The starting design is an 86-residue minibinder that lays two helices and their connecting loop against a rubredoxin-like domain-containing protein from the Terrabacteria group.

Target: MIWKCTVCGYMHQGDELLQKCPKCGAPAEKFTLLSEEDAKKVISSERTNDIHMELAALSMKIIALCEEGIELNLDPPCVALFKNAKEEARIIKQRSKAEIAGHIGKGKW

Starting design: GAAEREAAQRALIERRAYVVRAVLGLDDDDALPGESPAARRRRQRRFLAELMEAYINFYPRKGYSPAAIRLFERLFGELERAIDNQ

The two are predicted to dock like this:
């Protein structure tokens, strides 16, 4: 079961209702039990959200390596590959960030 | 055991802080076209605030220790200060 503080949004996963919100101090009466549907969204999204964050971070490493490769400027085919890979990684980064933002807005967090 | 669970809790928090720093672009020239430095900081703060709200709900929900939650607060507070000090 997932309980949510209606004052500050703090969530508690467990069978027992807290006597007081650890974040804001609100009393037990301010907690509401999430629906089974909403609780499932929160639980099932945990790993997916971390994967999106990891993809965004890995994309930044790809961008940095591509920038270094462009600067080294060994030959035109290498530079062309690095420019293309950099743009592809930038797109992955932005899509992953958009997914994260959408999940927060839909309660999938 | 218990020591292993505590170490895993701290490791996840540390990993998340590391990846969030990269996503915020704090070590990169990640300005949007026409974006002033002040506008960039506002965008970064908003994104970090949304993530912190989600993560502060996650750790207590999963029963993370008070020490682990204090680590989260410290590391993410450092990210907030890093944004402000750009």
């Amino acid at each position: 079961m997932i309980w949510k503080c209606t004052v500050c949004g703090y969530m508690h996963q467990g069978d027992e209702l807290l006597q007081k919100c650890p974040k804001c101090g609100a009393p037990a009466e301010k907690f509401t039990l999430l629906s089974e549907e909403d609780a499932k969204k929160v639980i099932s999204s945990e790993r997916t959200n971390d994967i999106h964050m990891e993809l965004a971070a890995l994309s930044m490493k790809i961008i940095a390596l591509c920038e270094e490769g462009i600067e080294l400027n060994l030959d035109p085919p290498c530079v062309a590959l690095f420019k293309n890979a950099k743009e592809e990684a930038r797109i992955i980064k932005q899509r992953s960030k958009a997914e994260i933002a959408g999940h927060i807005g839909k309660g999938k967090w | 055991g218990a020591a292993e669970r505590e170490a895993a809790q701290r490791a996840l928090i540390e990993r998340r802080a590391y990846v969030v720093r990269a996503v915020l672009g704090l070590d990169d020239d990640d300005a949007l076209p026409g974006e002033s430095p002040a506008a960039r900081r506002r965008r970064q703060r908003r994104f970090l605030a949304e993530l912190m709200e989600a993560y502060i709900n996650f750790y207590p929900r999963k029963g993370y220790s008070p020490a682990a939650i204090r680590l989260f607060e410290r590391l993410f507070g450092e990210l907030e200060r890093a944004i402000d000090n750009q």

All structures and binding changes here come from prediction, not laboratory measurement.

The binder's first helix sets Val19, Val20, Ala22 and Val23 against a patch around target Met53, Ala56 and Ala57, while its Arg15 and Arg16 form salt bridges with target Glu54 and Asp50. The second helix gathers Leu51, Ala54 and Tyr55 around target Trp109, then reaches the target strand carrying Tyr10 and Met11. Each design below changes one binder residue in the reference, the best design so far.

## Design 1: position 62

Changing lysine 62 to asparagine leaves the prediction about level. A salt bridge with target Glu46 gives way to glancing contact with target His12 and Gln13. Binder Arg16 picks up Glu46, which may offset the loss. The start remains the reference.

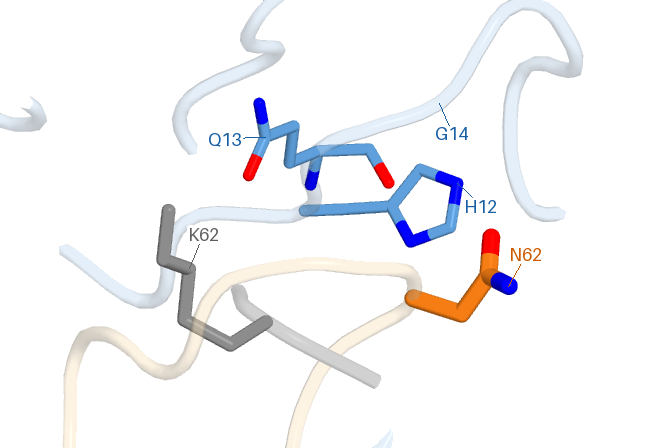
Lysine 62 (gray, overlaid on the new pose) to asparagine (orange), with target His12, Gln13 and Gly14 (blue). Each close-up shows one of several predicted models, with close polar atoms joined by dashes; some don't hold up in repeat predictions, and the text doesn't count them.

## Design 2: position 23

Valine 23 to leucine comes out ahead in the prediction. Both residues touch target Ala56 and Lys97, but leucine trades target Met53 for Lys93 and adds a backbone hydrogen bond to Lys97. Its longer reach probably suits the hydrocarbon stems of these lysines. Leu23 is carried forward.

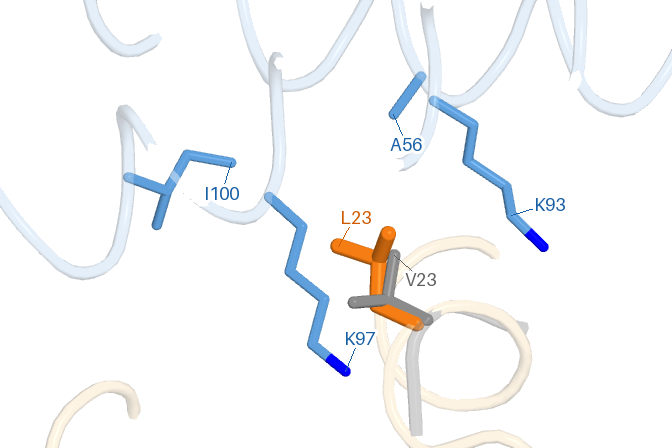
Valine 23 to leucine, overlaid, with target Ala56, Lys93, Lys97 and Ile100.

## Design 3: position 61

With arginine 61 changed to asparagine, the modelled interface deteriorates. Arginine forms a salt bridge with target Glu46, which a short, neutral amide cannot replace. That is a plausible cause, though the variant cannot be placed reliably.

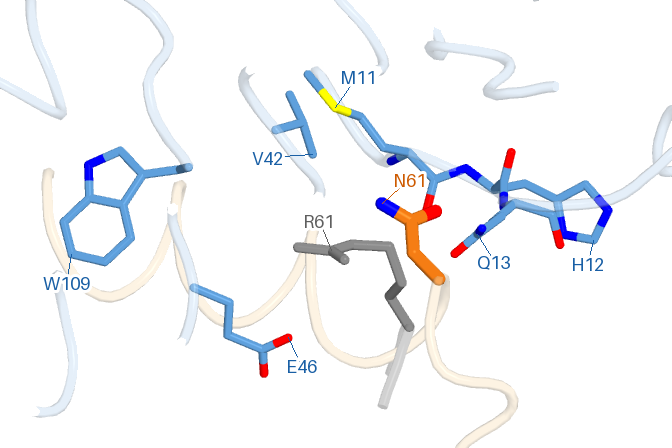
Arginine 61 to asparagine, with target Met11, Gln13, Glu46 and Trp109.

## Design 4: position 54

Alanine 54 to leucine is predicted to destabilize the complex severely. Alanine's methyl group rests against target Trp109, and there may be no room for more. Because the variant's placement is uncertain, crowding remains an inference.

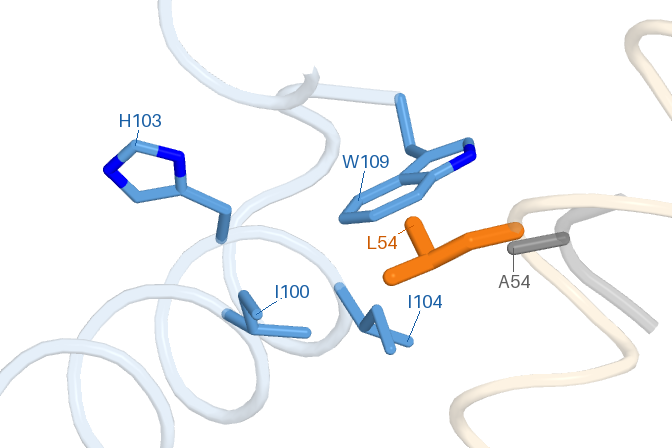
Alanine 54 to leucine, laid onto the earlier pose, with target Ile100, His103, Ile104 and Trp109.

## Design 5: position 15

Arginine 15 to glycine makes little difference to the prediction. The salt bridge with target Glu54 disappears, and glycine finds no lasting partner. The pair seems to contribute little, as is common for charges that water can reach. The reference keeps Arg15.

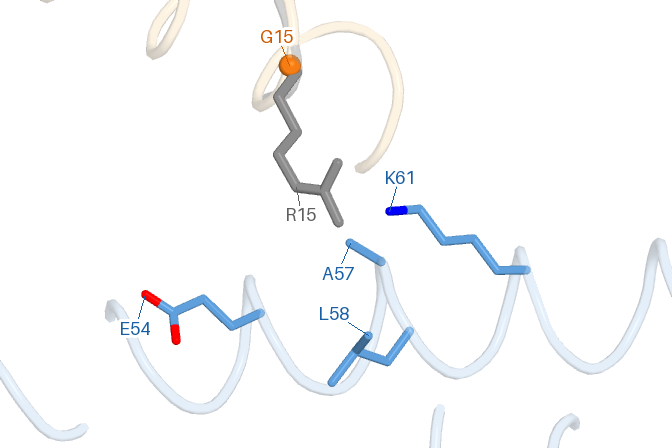
Arginine 15 to glycine, with target Glu54, Ala57, Leu58 and Lys61.

## Design 6: position 51

Leucine 51 to valine comes out behind in the prediction. Leucine lies against target Ile104 and Trp109. The variant has no dependable placement, but valine is shorter and less suited to a helix, so it may cover this nonpolar patch poorly.

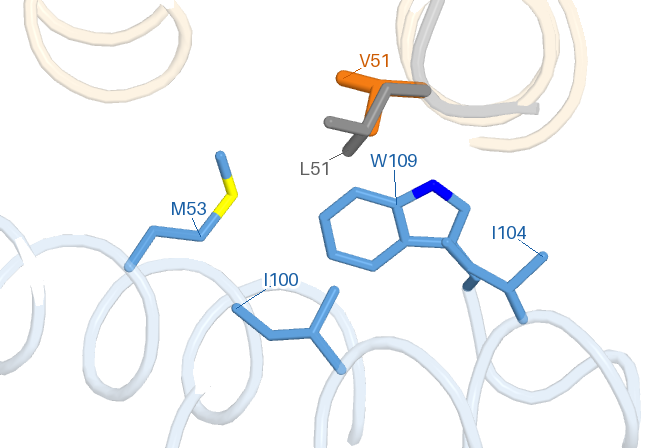
Leucine 51 to valine, with target Met53, Ile100, Ile104 and Trp109.

## Design 7: position 60

When proline 60 changes to lysine, the modelled interface improves. Proline rests on target Tyr10, which lysine only grazes. However, binder Asn57 gains contact with Tyr10 and a hydrogen bond to the backbone of target Met11. Removing a proline may let the helix settle better against the strand. Lys60 joins Leu23 in the reference.

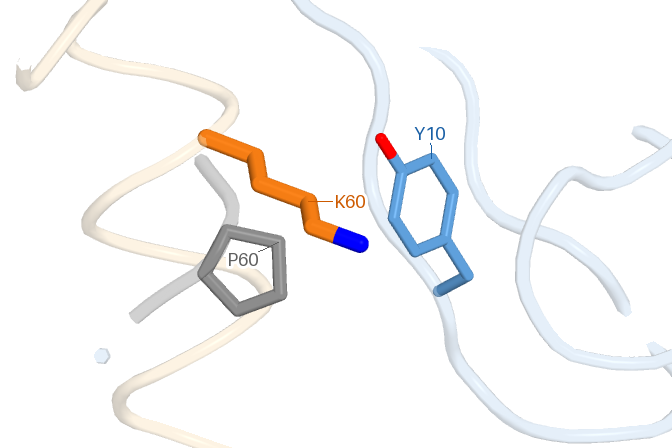
Proline 60 to lysine, with target Tyr10.

## Design 8: position 23

Leucine 23 to arginine falls far behind in the prediction. In the reference, leucine touches target Met53 and Ala56. Arginine would bring a charge onto that nonpolar surface, near the positive target Lys97. This is a likely mismatch, although the variant's position is unresolved.

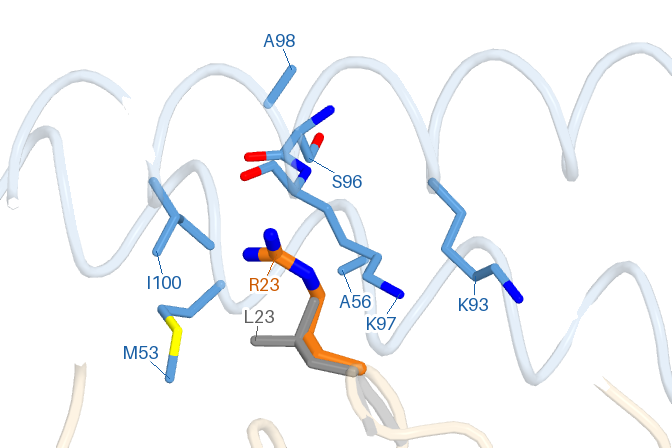
Leucine 23 to arginine, laid onto the earlier pose, with target Met53, Ala56, Lys93 and Lys97.

## Design 9: position 23

Leucine 23 to tyrosine is predicted to destabilize the complex. Tyrosine retains leucine's contacts, adds packing with target Lys97 and Ile100, and hydrogen bonds to the Lys97 backbone. These local gains do not explain the outcome. Binder Asn57 loses its hydrogen bond to target Met11, so the large ring may shift the binder at a cost elsewhere.

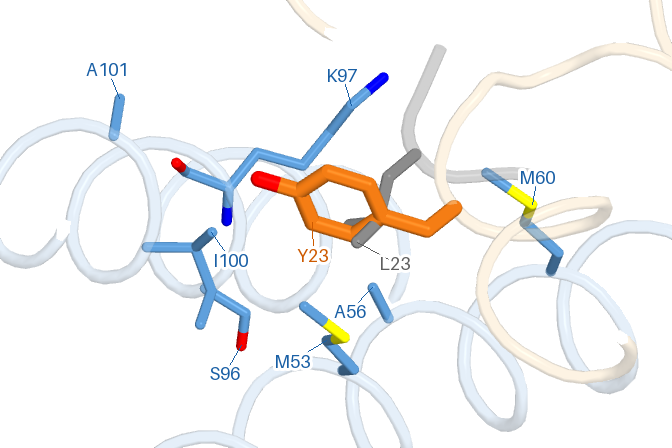
Leucine 23 to tyrosine, with target Met53, Ala56, Lys97 and Ile100.

## Design 10: position 19

Changing valine 19 to glycine greatly improves the modelled interface. Valine sits against target Met53 and Ala57, whereas glycine hardly reaches them. Its neighbours gain instead: binder Val20 meets Met53, and binder Ala22 touches target Ala56 and makes a backbone hydrogen bond to target Lys93.

Glycine usually costs helix stability, but here removing a side chain may let the helix approach more closely. That apparently outweighs losses such as the salt bridge from binder Asp30 to Lys93. Gly19 enters the reference.

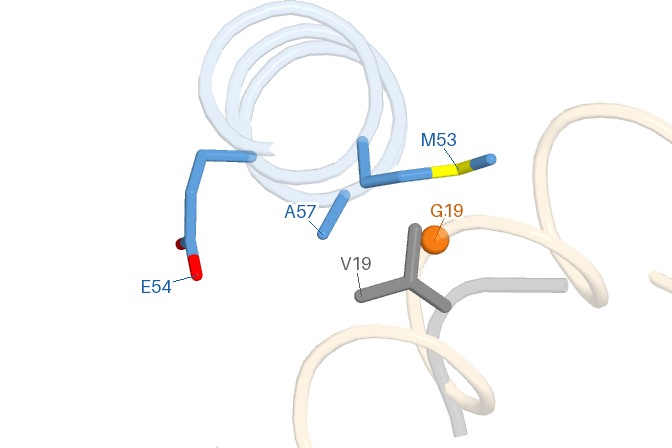
Valine 19 to glycine, with target Met53, Glu54 and Ala57.

## Design 11: position 62

Lysine 62 to threonine roughly ties with the reference in the prediction. Threonine gives up the salt bridge with target Glu46 and just brushes target Gln13. As with asparagine, the bridge appears dispensable, but the change is not kept.

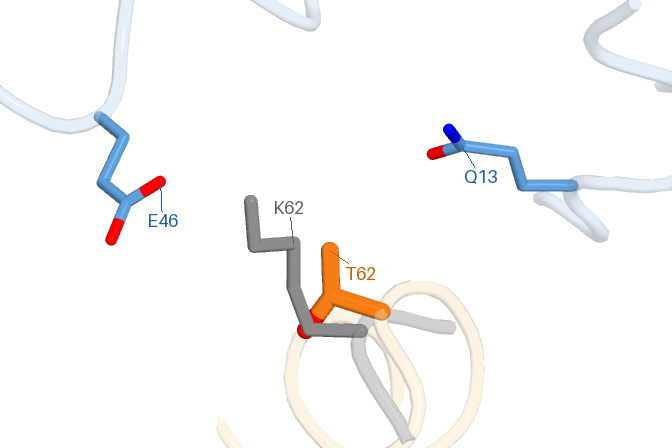
Lysine 62 to threonine, with target Gln13 and Glu46.

## Design 12: position 58

With phenylalanine 58 changed to arginine, the modelled interface deteriorates sharply. Arginine keeps the contact with target Glu46 and adds a salt bridge to target Asp50. Meanwhile, binder Arg16 loses its bridge to Glu46, and binder Ala54 loses contact with target Ile104 and its hydrogen bond to target Trp109. The new charge may compete for acids that Arg16 already serves.

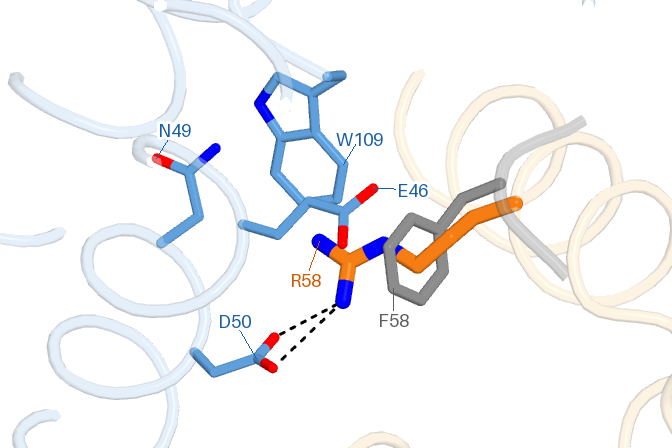
Phenylalanine 58 to arginine, with target Glu46, Asn49, Asp50 and Trp109.

## Design 13: position 55

Tyrosine 55 to glutamine comes out far behind in the prediction. Tyrosine spans target Met53 and Trp109, while glutamine reaches only Trp109. Binder Val20 and Leu23 also lose Met53, suggesting that the ring organizes a hydrophobic cluster shared by both helices.

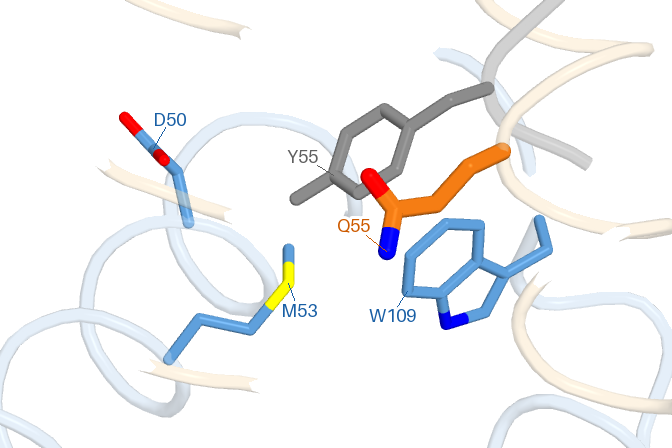
Tyrosine 55 to glutamine, with target Asp50, Met53 and Trp109.

## Design 14: position 16

Arginine 16 to methionine is predicted to destabilize the complex greatly. Arginine bridges to both Glu46 and Asp50 of the target. Methionine lies along target Asp50, Met53 and Glu54, but uncharged packing seems a poor substitute on so acidic a surface.

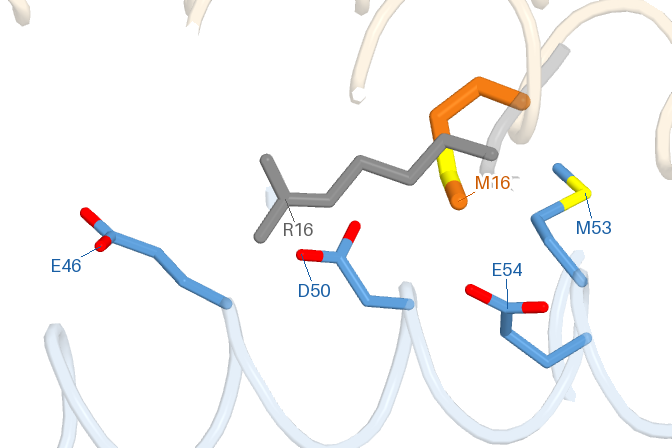
Arginine 16 to methionine, with target Glu46, Asp50, Met53 and Glu54.

## Design 15: position 51

On changing leucine 51 to proline, the modelled interface deteriorates severely. Proline keeps contact with target Trp109 but loses target Ile104, as does binder Ala54. Lacking a backbone amide hydrogen, proline probably distorts the helix as well as covering less of the patch.

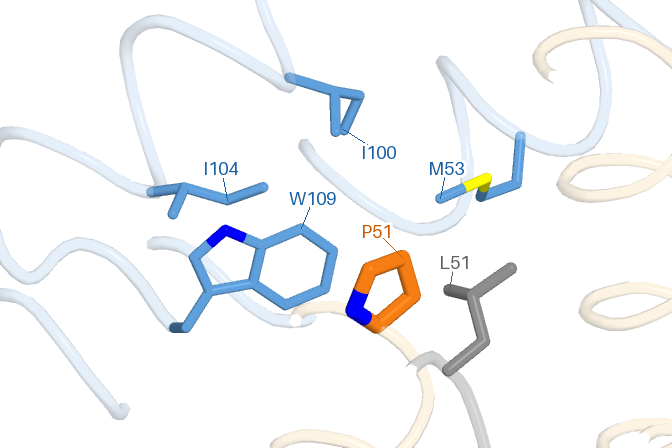
Leucine 51 to proline, with target Met53, Ile100, Ile104 and Trp109.

## Design 16: position 50

Glutamate 50 to isoleucine lands far behind in the prediction. Isoleucine packs against target Ile104, which glutamate only skims. Yet binder Leu23 and Phe47 lose target Ile100 and Ala101 respectively, and binder Arg16 loses its bridge to target Glu46. The branched side chain may nudge the binder off its seat.

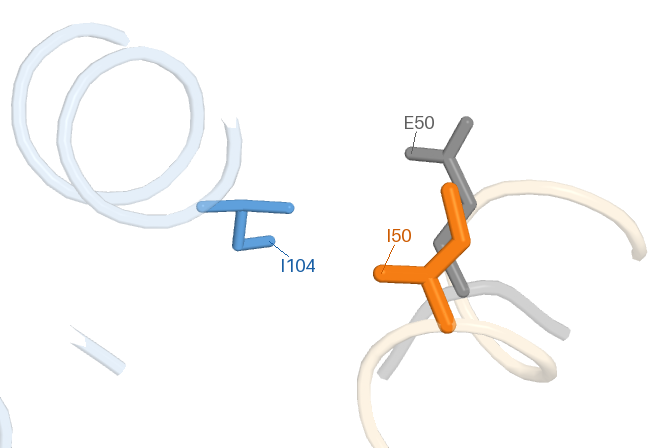
Glutamate 50 to isoleucine, with target Ile104.

## Design 17: position 12

Leucine 12 to histidine is predicted to destabilize the complex. Leucine scarcely meets target Asp50, while histidine rests against it and forms a hydrogen bond. Binder Arg16 switches from target Glu46 to Glu54, and binder Leu51 and Ala54 lose target Trp109 and Ile104 respectively. The new bond seems not to repay that rearrangement.

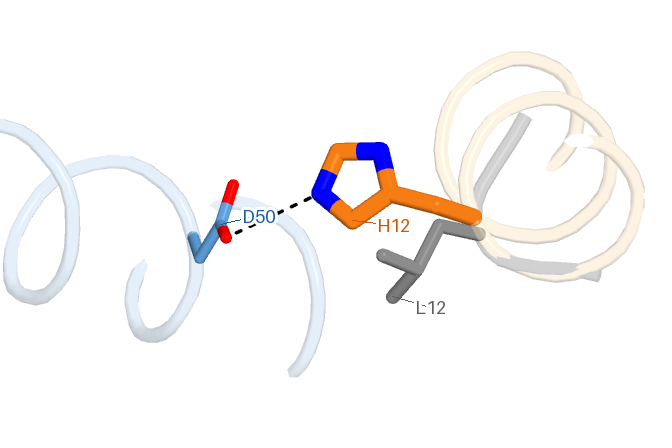
Leucine 12 to histidine, overlaid, with target Asp50.

## Design 18: position 55

Tyrosine 55 to leucine brings a large deterioration in the modelled interface. Like glutamine, leucine holds target Trp109 but misses target Met53, and binder Leu23 again loses Met53. Since polar and nonpolar replacements both fall short, the ring's size and shape probably matter.

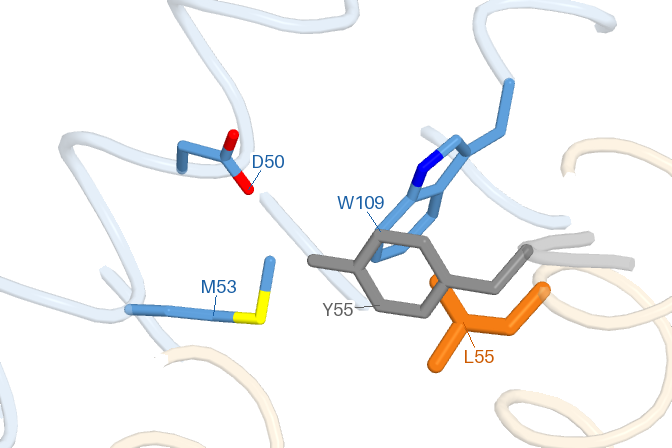
Tyrosine 55 to leucine, with target Asp50, Met53 and Trp109.

## What the predictions favor

Design 10 is the best overall and comes out far ahead of the start in the prediction. It combines valine 23 to leucine, proline 60 to lysine and valine 19 to glycine.

Final design: GAAEREAAQRALIERRAYGVRALLGLDDDDALPGESPAARRRRQRRFLAELMEAYINFYKRKGYSPAAIRLFERLFGELERAIDNQ

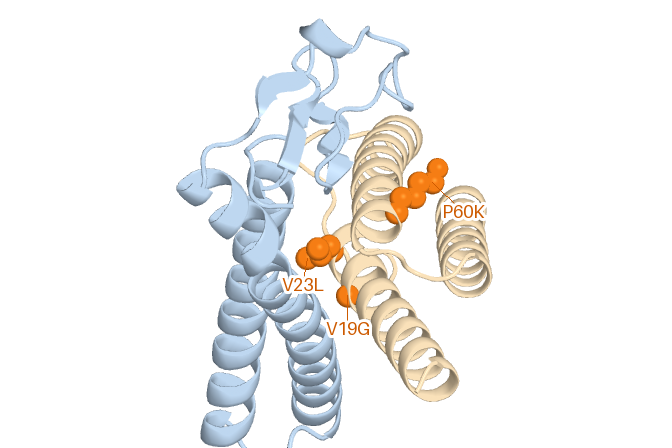
The final complex, with the target pale blue, the binder pale orange and side chains that differ from the start as orange spheres.

The predictions favor a closely fitted hydrophobic core around target Met53, Ile104 and Trp109. On the binder, that means leucine at 51, a small alanine at 54 and an aromatic tyrosine at 55, with phenylalanine nearby at 58. The first helix does best with glycine at 19 and a medium-sized, nonpolar leucine at 23.

Around this core, they favor binder Arg16 paired with target Glu46 and Asp50, a long arginine at 61, and lysine over proline at 60, with binder Asn57 hydrogen bonded to the target strand. The salt bridges from binder positions 15 and 62 appear individually optional.

They disfavor proline in the contacting stretch of the second helix, extra bulk at 54, arginine at 23 or 58, and new contacts at 12 or 50 that come at the expense of the existing fit.